An arginine stands at one edge of this binding site, offering a positive charge beside a stretch of helix made largely of alanine, proline, leucine and isoleucine. The target is a hemerythrin domain-containing protein from an unclassified Devosia, possibly just one domain of it, and the binder is an 86-residue minibinder. Every structure and outcome here came from computation, with nothing tested at the bench.

Target sequence: MAKPSPPMGALHAAYQEMLAICDGLEALADALPGRVDAALCHRLIEGLEPSLKTLQTAEAARLFPLLLISDPDAVERRQKAQRADTAAAAEVSDALRALMRGEPRPSADALGYLLRAFFDSMRRHVATESEWLRLLALDPERIAN

Starting binder: SAEEAAEAEAFIALFARVAGRYARRLPKKRAKKAKKRLDKLIKYLKKNAQFPEYPGAIRYAEKLRRRQERQVKREERRERRSGRGR

Predicted structure:
């Protein structure tokens, strides 16, 4: 062990996995109303909900203990947001399955909106949490204010 | 694995820095608030003890709680002597 291990490795890996999912969702949305890559869509259906669960588990294990020290109410708010994220991911997954089955709903416009709302929200969550963790590593008391 | 164990150790070290600085940096008159927050933290860690790094984090947090309990008692004695005013 020549160098110290990062304390947030599992959480950072979960962030990277979710951001890759978001990139895929964006590529899918950009292709609409045209033809979508079926292989990409199948990977997103398979990966989205498990990747979100991995992220939420890592948040519970590594983020929440630290956040409880500085702002316990923020933990409750994030837990509520986690439930909303779970519901949104299920809605996205269902819409992608419907697309693959050739179902008429949601429309291309509605699907595009749904996809963009989800990946924009997820990217904001990851960015916000990453910044908080960066500031925490520099000065724990600053964040606790 | 060795990598997972090393990450857990690094997490415990970060946790100890954050919790310790929080407890030390608060004004002493707010020692009751710090103790209450540590109580909530310990409850959370115990409820989620399936995470392998948490037994170490619990032990450290309980050490900090005991230190804060002593600080609360010292502040209560000081306030009683000052607050008697007579």
């Amino acid at each position: 062990m020549a160098k110290p291990s990062p304390p947030m490795g599992a959480l950072h890996a979960a962030y990277q996995e979710m951001l890759a999912i978001c990139d895929g969702l964006e590529a899918l949305a950009d292709a609409l109303p045209g033809r979508v890559d079926a292989a990409l869509c199948h990977r997103l259906i398979e990966g989205l909900e498990p990747s979100l669960k991995t992220l939420q588990t890592a948040e519970a294990a590594r983020l929440f203990p630290l956040l409880l020290i500085s702002d316990p109410d923020a933990v409750e708010r994030r837990q509520k947001a986690q439930r909303a994220d779970t519901a949104a991911a299920a809605e996205v997954s269902d819409a992608l399955r419907a697309l693959m089955r050739g179902e008429p709903r949601p429309s291309a416009d509605a699907l595009g909106y749904l996809l963009r709302a989800f990946f924009d929200s997820m990217r904001r969550h990851v960015a916000t949490e990453s910044e908080w963790l960066r500031l925490l590593a520099l000065d724990p008391e600053r964040i606790a204010n | 694995s060795a990598e997972e164990a090393a990450e857990a150790e690094a997490f415990i070290a970060l946790f100890a820095r954050v919790a310790g600085r929080y407890a030390r940096r608060l004004p002493k008159k707010r020692a009751k608030k710090a103790k209450k927050r540590l109580d909530k933290l310990i409850k959370y860690l115990k409820k989620n003890a399936q995470f392998p790094e948490y037994p170490g984090a619990i032990r450290y947090a309980e050490k900090l709680r005991r230190r804060q309990e002593r600080q609360v008692k010292r502040e209560e004695r000081r306030e009683r002597r000052s607050g008697r005013g007579r």

That arginine is the target's Arg62, and the greasy stretch includes its Pro65, Leu66, Leu68 and Ile69. The binder began with its first two helices against this surface and the start of its third near Arg62. A script chose the swaps, always in the binder, and each mutant was built on the running best and compared with it.

## Mutant 1: position 41

The first swap was Leu41 to Val, in the binder's second helix, where leucine lay against the target's Pro65, Leu68 and Ile69. Predicted binding improved, and this became the running best.

Valine kept Leu68 and Ile69 but no longer reached Pro65. A shorter hydrophobic side chain may let the helices settle together more comfortably, though the contacts alone do not explain the gain.

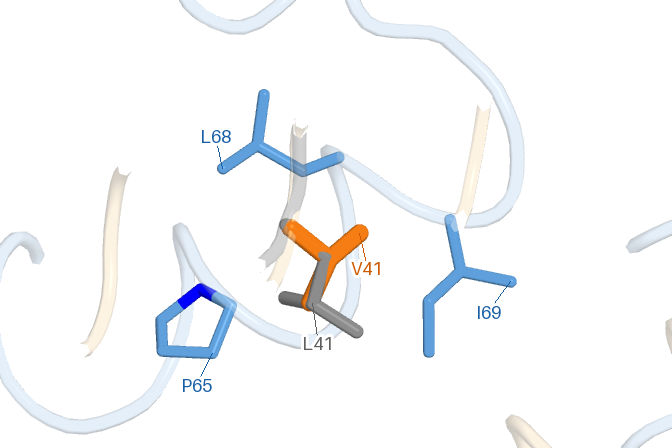
Leu41 to Val beside Pro65, Leu68 and Ile69, with the old side chain gray, the new one orange and the target's residues blue. The close-ups each come from a single predicted structure, whose polar contacts are dashed; the text follows the consensus of the predictions, so the two can differ.

## Mutant 2: positions 15 and 54

Phe15 to Trp came with Tyr54 to Glu. From the first helix, the phenylalanine covered the target's Pro65, Leu66 and Ile69; from the third, the tyrosine hydrogen-bonded to the target backbone at Ala61. Predicted affinity fell sharply.

Tryptophan kept those partners and added a hydrogen bond to Pro65's backbone. Glu54 formed a salt bridge with Arg62, but the binder's Glu53 lost its own, and its Leu14 and Val41 each gave up hydrophobic contact. The larger ring may have crowded its neighbors, while the salt bridge merely changed hands.

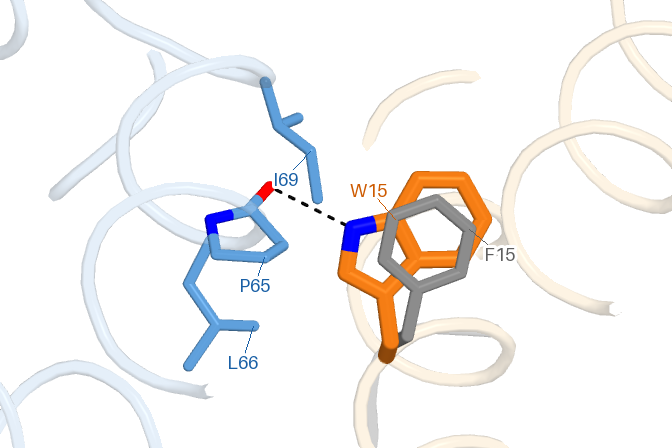
Phe15 to Trp, with the target's Pro65, Leu66 and Ile69.

## Mutant 3: positions 8 and 21

Two swaps fell in the first helix, Ala8 to Leu and Arg21 to Gln. Ala8 grazed the target's Arg62, and Arg21 brushed its Pro140 and Glu141. The calculation disfavored the pair.

Leu8 remained marginal, while Gln21 met the target's Ala144 and hydrogen-bonded to its backbone. Removing a positive charge near Glu141 may have cost more than that bond returned.

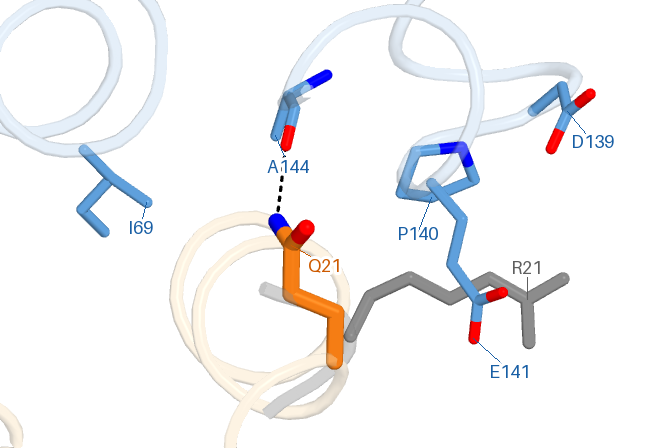
Arg21 to Gln, with the target's Ile69, Asp139, Pro140, Glu141 and Ala144.

## Mutant 4: positions 14, 45 and 53

This mutant combined Leu14 to Lys, Leu45 to Tyr and Glu53 to Gln. Leu14 rested on the target's Pro7 and Leu66, Leu45 on its Pro65, and Glu53 paired with its Arg62. The modelled interface deteriorated badly.

The binder could no longer be placed reliably. A charge on a hydrophobic surface, extra bulk beside Pro65 and a neutralized salt bridge are all plausible causes.

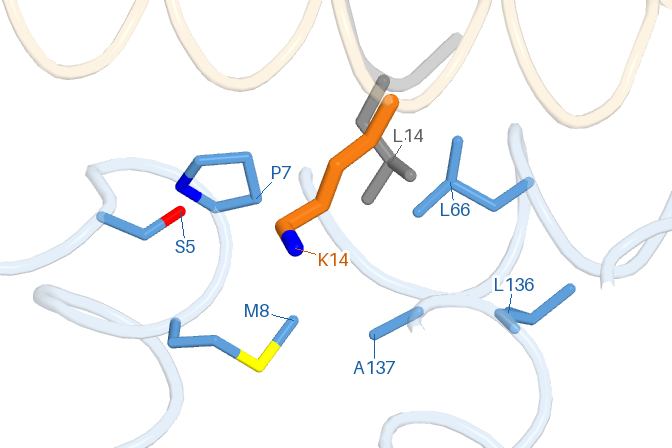
Leu14 to Lys, with the target's Ser5, Pro7, Met8, Leu66, Leu136 and Ala137.

## Mutant 5: positions 15 and 54

Phe15 to Met and Tyr54 to Met replaced the ring over the target's Pro65, Leu66 and Ile69 and the ring bonded to its Ala61 backbone. Together they were predicted to diminish binding greatly.

Met15 held only Leu66, and Met54 touched Ala61 without the hydrogen bond. Methionine is hydrophobic, but its flexible chain probably supplied neither the breadth of a ring nor a substitute for the hydroxyl.

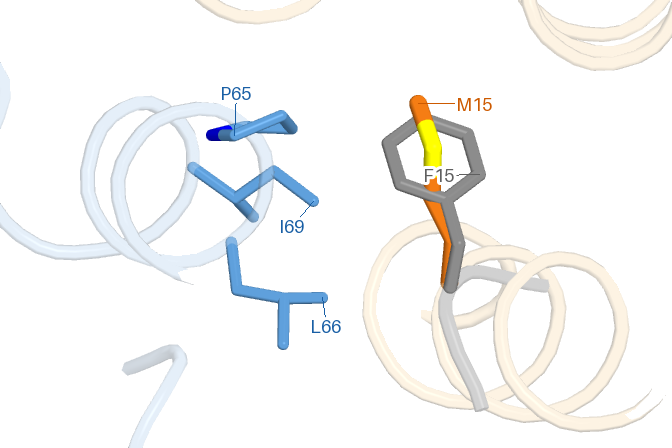
Phe15 to Met, with the target's Pro65, Leu66 and Ile69.

## Mutant 6: positions 15 and 19

Phe15 to Leu was paired with Ala19 to Val, one helical turn along. Phe15 spanned its usual hydrophobic patch, while Ala19 only skimmed the target's Ile69. Predicted binding was much reduced.

Val19 made firmer contact with Ile69, but Leu15 scarcely reached Leu66 and Ile69 and missed Pro65. Added bulk at the edge apparently could not make up for thinner coverage in the middle.

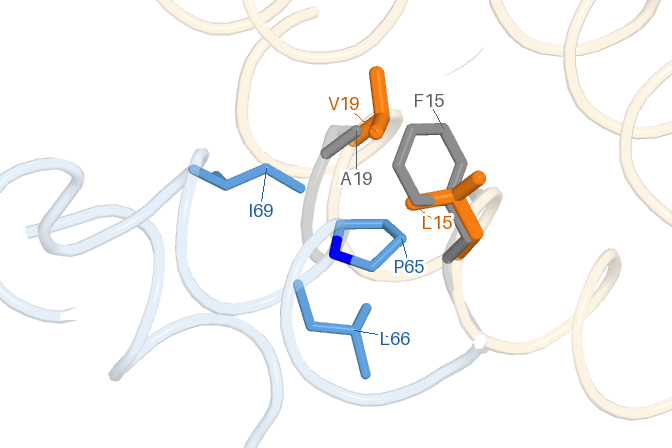
Phe15 to Leu and Ala19 to Val, with the target's Pro65, Leu66 and Ile69.

## Mutant 7: position 22

Tyr22 to Glu was a lone swap at the end of the first helix, where the ring leaned on the target's Ile69. Predicted affinity dropped steeply.

Glutamate still touched Ile69, so a lost partner does not explain the result. More likely, a carboxylate that prefers water makes a poor cover for isoleucine.

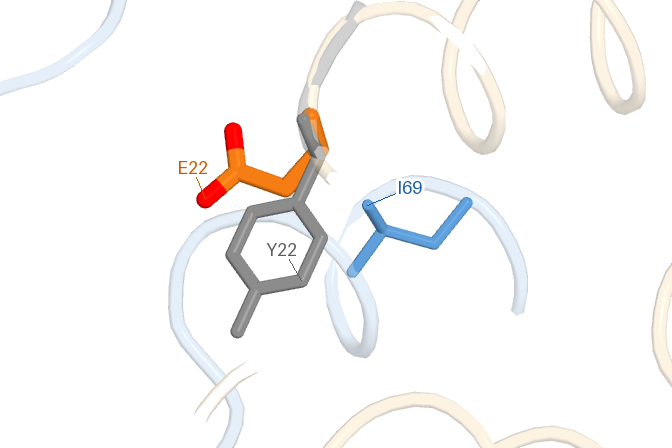
Tyr22 to Glu, with the target's Ile69.

## Mutant 8: positions 21 and 54

Arg21 to Gln returned alongside Tyr54 to Thr. The arginine lay at the fringe of the target's Pro140 and Glu141, and the tyrosine bonded to its Ala61 backbone. The modelled interface deteriorated.

Gln21 made only glancing contacts, Thr54 had no lasting partner, and the binder's Val18 slipped off Pro140. Threonine has a hydroxyl too, but presumably holds it too close to the helix to reach the target.

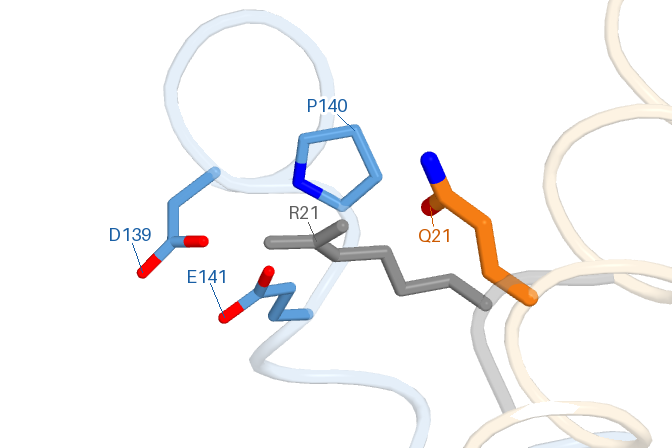
Arg21 to Gln, with the target's Asp139, Pro140 and Glu141.

## Mutant 9: positions 37 and 53

Arg37 to Val and Glu53 to Val removed two charges. Arg37, in the second helix, hydrogen-bonded to the target's Ile69 backbone and lay against its Pro72; Glu53 bridged to its Arg62. The calculation strongly disfavored this mutant.

Val37 touched Ile69 and Pro72, while Val53 hardly met Arg62. Valine's side chain can form neither a hydrogen bond nor a salt bridge, so polar anchors at both ends of the patch were gone, and either could have mattered.

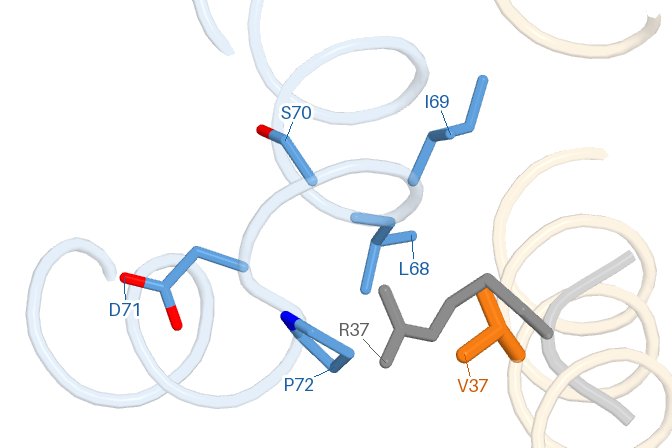
Arg37 to Val, with the target's Leu68, Ile69, Ser70, Asp71 and Pro72.

## Mutant 10: positions 6, 11 and 15

The swaps were Ala6 to Asn, Phe11 to Met and Phe15 to Leu. Ala6 grazed the target's Ser5, Phe11 sat against its Arg62, Pro65 and Leu66, and Phe15 continued that cover to Ile69. Predicted binding suffered a large reduction.

Asn6 found no stable partner, Met11 lost Leu66, and Leu15 lost Pro65. Neighboring rings probably provide a continuous surface that the smaller side chains could not reproduce.

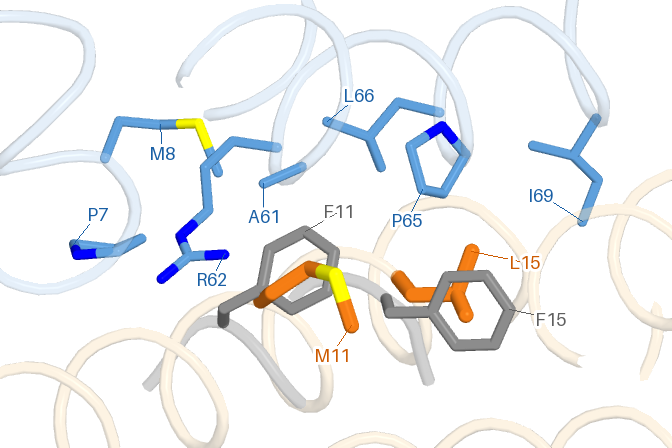
Phe11 to Met and Phe15 to Leu, with the target's Pro7, Met8, Ala61, Arg62, Pro65, Leu66 and Ile69.

## Mutant 11: positions 3, 7 and 15

Glu3 to Gln, Glu7 to Lys and Phe15 to Asp came together. Glu3 brushed the target's Ser5, and Phe15 covered the hydrophobic patch. Glu7 touched the target's Pro7 and Gly9, hydrogen-bonded to its backbone at Gly9 and Ala10, and paired with Arg62. Predicted affinity plunged.

No dependable arrangement of the complex emerged. Aspartate would put a charge against hydrocarbon, and lysine would face a like charge on Arg62, but this mutant could not separate those effects.

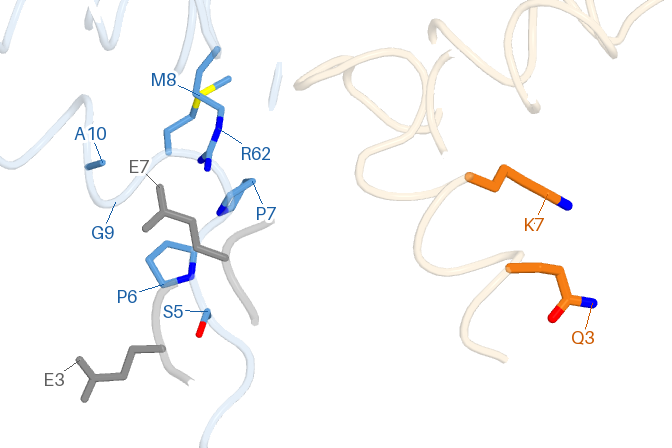
Glu7 to Lys and Glu3 to Gln, laid onto the earlier design's pose, with the target's Ser5 through Ala10 and Arg62.

## Mutant 12: positions 25 and 53

Arg25 to Met changed a loop residue with no regular target partner, and Glu53 to His changed the acid paired with the target's Arg62. The combination was predicted to diminish binding.

Met25 just reached the target's Glu141 and Asn145, and His53 made no sustained contact. The missing salt bridge is a likely contributor, since histidine offers arginine no negative charge.

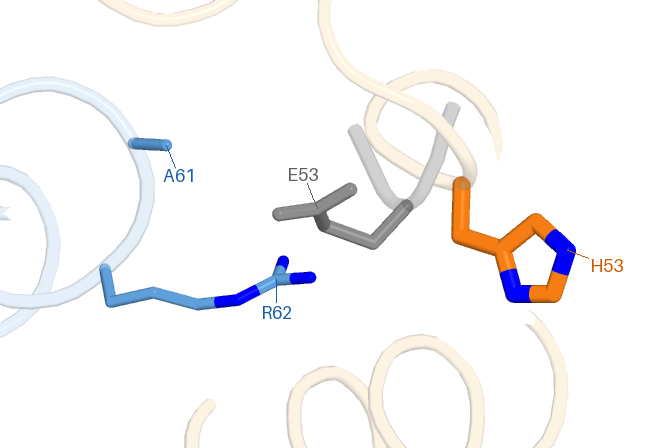
Glu53 to His, with the target's Ala61 and Arg62.

## Mutant 13: positions 7 and 11

Glu7 to Lys appeared again, now with Phe11 to Tyr. Glu7 held the target's N-terminal backbone and Arg62, while Phe11 met its Arg62, Pro65 and Leu66. Predicted binding was essentially unchanged, and the running best stayed.

Lys7 let go of the target. Tyr11 lay against Pro7, Met8 and Arg62 and hydrogen-bonded to the Arg62 backbone. Either tyrosine compensated or Glu7 mattered less than its contacts suggested. This also points toward Asp15 as the likelier problem in mutant 11.

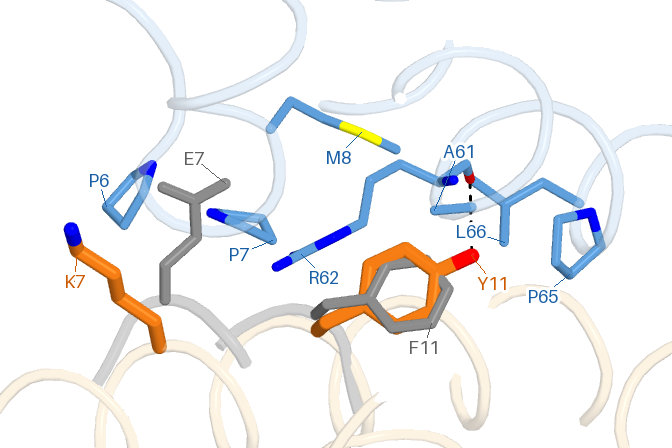
Phe11 to Tyr and Glu7 to Lys, with the target's Pro6, Pro7, Met8, Ala61, Arg62, Pro65 and Leu66.

## Mutant 14: positions 53, 57 and 82

Glu53 to Asp, Ala57 to Met and Ser82 to Arg all lay in the third helix. Only Glu53, bridging to Arg62, had been in regular contact with the target. Predicted affinity rose, and all three swaps entered the running best.

Asp53 preserved the salt bridge, Met57 lightly touched the target's Pro65, and Arg82 stayed clear. A shorter acid might hold the bridge with less flexibility, or methionine might fill space at the rim; no swap can be credited alone.

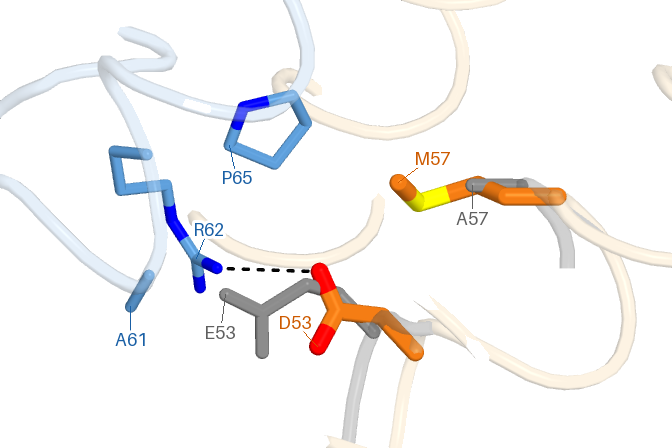
Glu53 to Asp and Ala57 to Met, with the target's Ala61, Arg62 and Pro65.

## Mutant 15: positions 14 and 54

Leu14 to Met accompanied Tyr54 to Leu. Leu14 now touched the target's Pro7, Leu66 and Pro140, while Tyr54 rested on its Pro65 and hydrogen-bonded to its Ala60 and Ala61 backbone. The modelled interface deteriorated severely.

Met14 traded Pro140 for the target's Met8 and Leu136, and the binder's Arg25 gained a salt bridge with Glu141. Leu54, however, made no persistent contact. Losing both ring and hydroxyl there may have outweighed the gains.

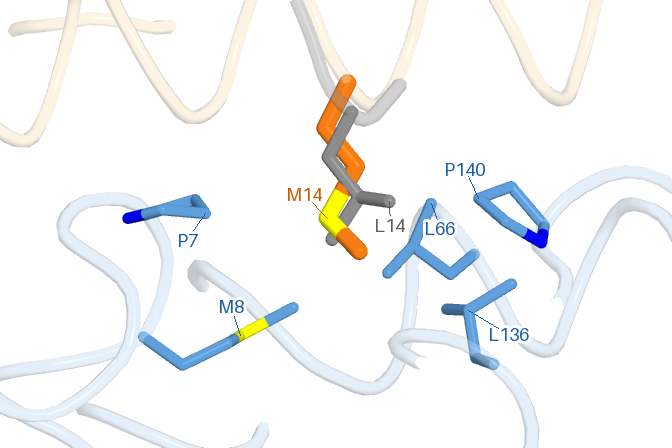
Leu14 to Met, with the target's Pro7, Met8, Leu66, Leu136 and Pro140.

## Mutant 16: positions 41, 44 and 54

Val41 to Ile joined Tyr44 to Lys and Tyr54 to Asp. Val41 met the target's Leu68 and Ile69. Tyr44 covered its Phe64, Pro65 and Leu68 and bonded to the Ala60 backbone, which Tyr54 also held along with Ala61. Predicted binding was reduced drastically.

The binder shifted position. Ile41 and Lys44 retained only Leu68, Asp54 disengaged, and the binder's Leu14 and Phe15 came off Leu66. The tyrosines may together have fixed the binder's orientation.

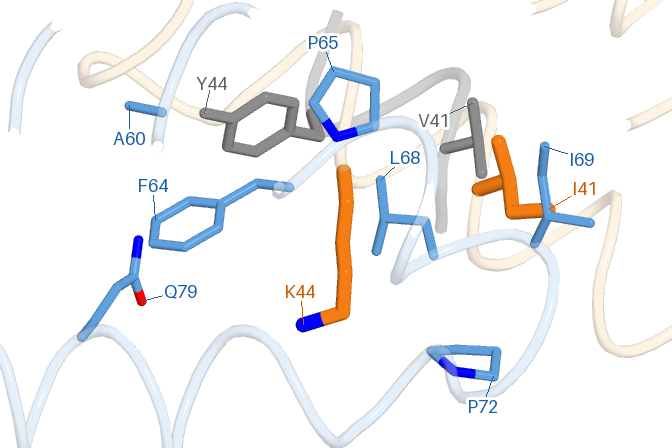
Tyr44 to Lys and Val41 to Ile, with the target's Ala60, Phe64, Pro65, Leu68, Ile69, Pro72 and Gln79.

## Mutant 17: positions 11 and 15

Phe11 to Tyr was combined with Phe15 to Ile. Both rings touched the target's Pro65 and Leu66, with Phe11 extending to Met8 and Arg62 and Phe15 to Ile69. The pair was heavily disfavored by the calculation.

Tyr11 again bonded to the Arg62 backbone, and Ile15 kept the old partners. Yet the binder's Tyr22 left Ile69, and its Arg37 exchanged backbone bonds at the target's Ile69 and Ser70 for one at Ala144. Since Tyr11 was tolerated in mutant 13, isoleucine's different shape is the stronger suspect.

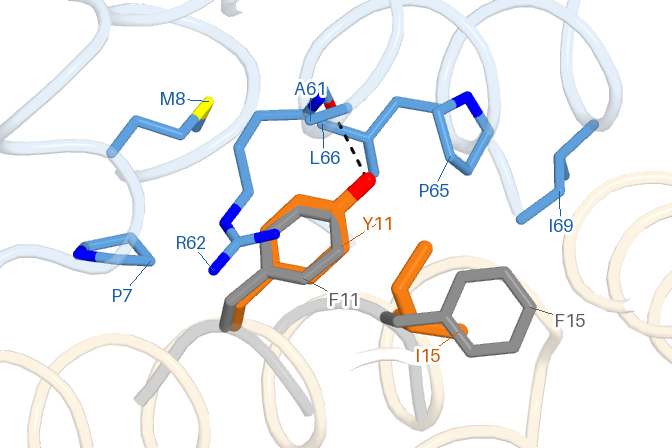
Phe11 to Tyr and Phe15 to Ile, with the target's Pro7, Met8, Ala61, Arg62, Pro65, Leu66 and Ile69.

## Mutant 18: positions 12 and 51

Ile12 to Pro changed a first-helix residue that did not engage the target, and Phe51 to Tyr changed a loop residue resting on the target's Ala61. The modelled interface improved, and both swaps were kept.

Pro12 stayed out of contact and Tyr51 remained on Ala61. Elsewhere, the binder's Arg21 gained a hydrogen bond to the target's Ile143 backbone and Val41 reached Pro65, while Phe11 lost Pro65. Proline can bend a helix and may have adjusted the fit, but the contacts leave the cause unsettled.

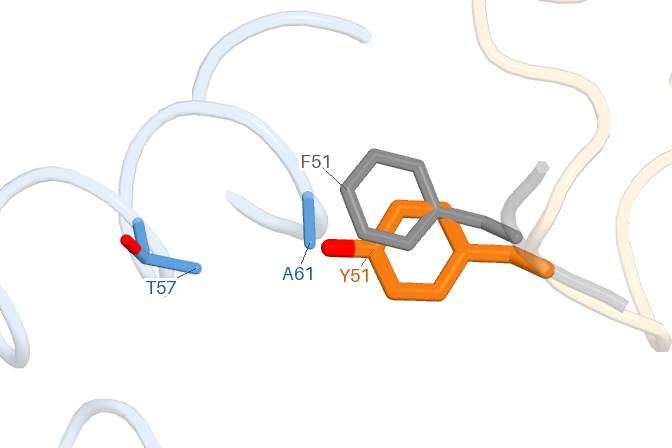
Phe51 to Tyr, with the target's Thr57 and Ala61.

## What this target wants

Mutant 18 was the best design overall, with a confidently modelled interface and far better predicted binding than the start. It carried Ile12 to Pro, Leu41 to Val, Phe51 to Tyr, Glu53 to Asp, Ala57 to Met and Ser82 to Arg.

Final binder: SAEEAAEAEAFPALFARVAGRYARRLPKKRAKKAKKRLDKVIKYLKKNAQYPDYPGMIRYAEKLRRRQERQVKREERRERRRGRGR

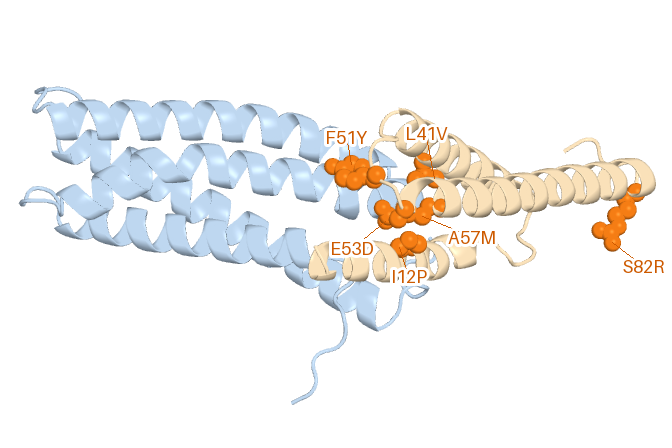
The final complex, with the target pale blue, the binder pale orange and the side chains that differ from the start as orange spheres.

The predictions favor a close hydrophobic fit over the target's Pro65, Leu66, Leu68 and Ile69. On the binder, that means phenylalanine at 15, an aromatic ring at 11, tyrosine at 22 and a compact valine at 41, supported by Leu14, Val18 and Leu45. Every mutant that replaced Phe15 fared much worse, although each carried other swaps too.

Around that core, the calculations favor Tyr44 and Tyr54 hydrogen-bonding to the target backbone at Ala60 and Ala61, Arg37 holding the backbone at Ile69 and Ser70, and an acid at 53 facing Arg62. Arg21 looks worth keeping near the target's C-terminal loop, while Glu7 was replaceable, at least alongside Tyr11.

The models argue against putting charges on the hydrophobic patch, trading its rings for aliphatic side chains, or giving up these polar anchors in exchange for new contacts at the rim.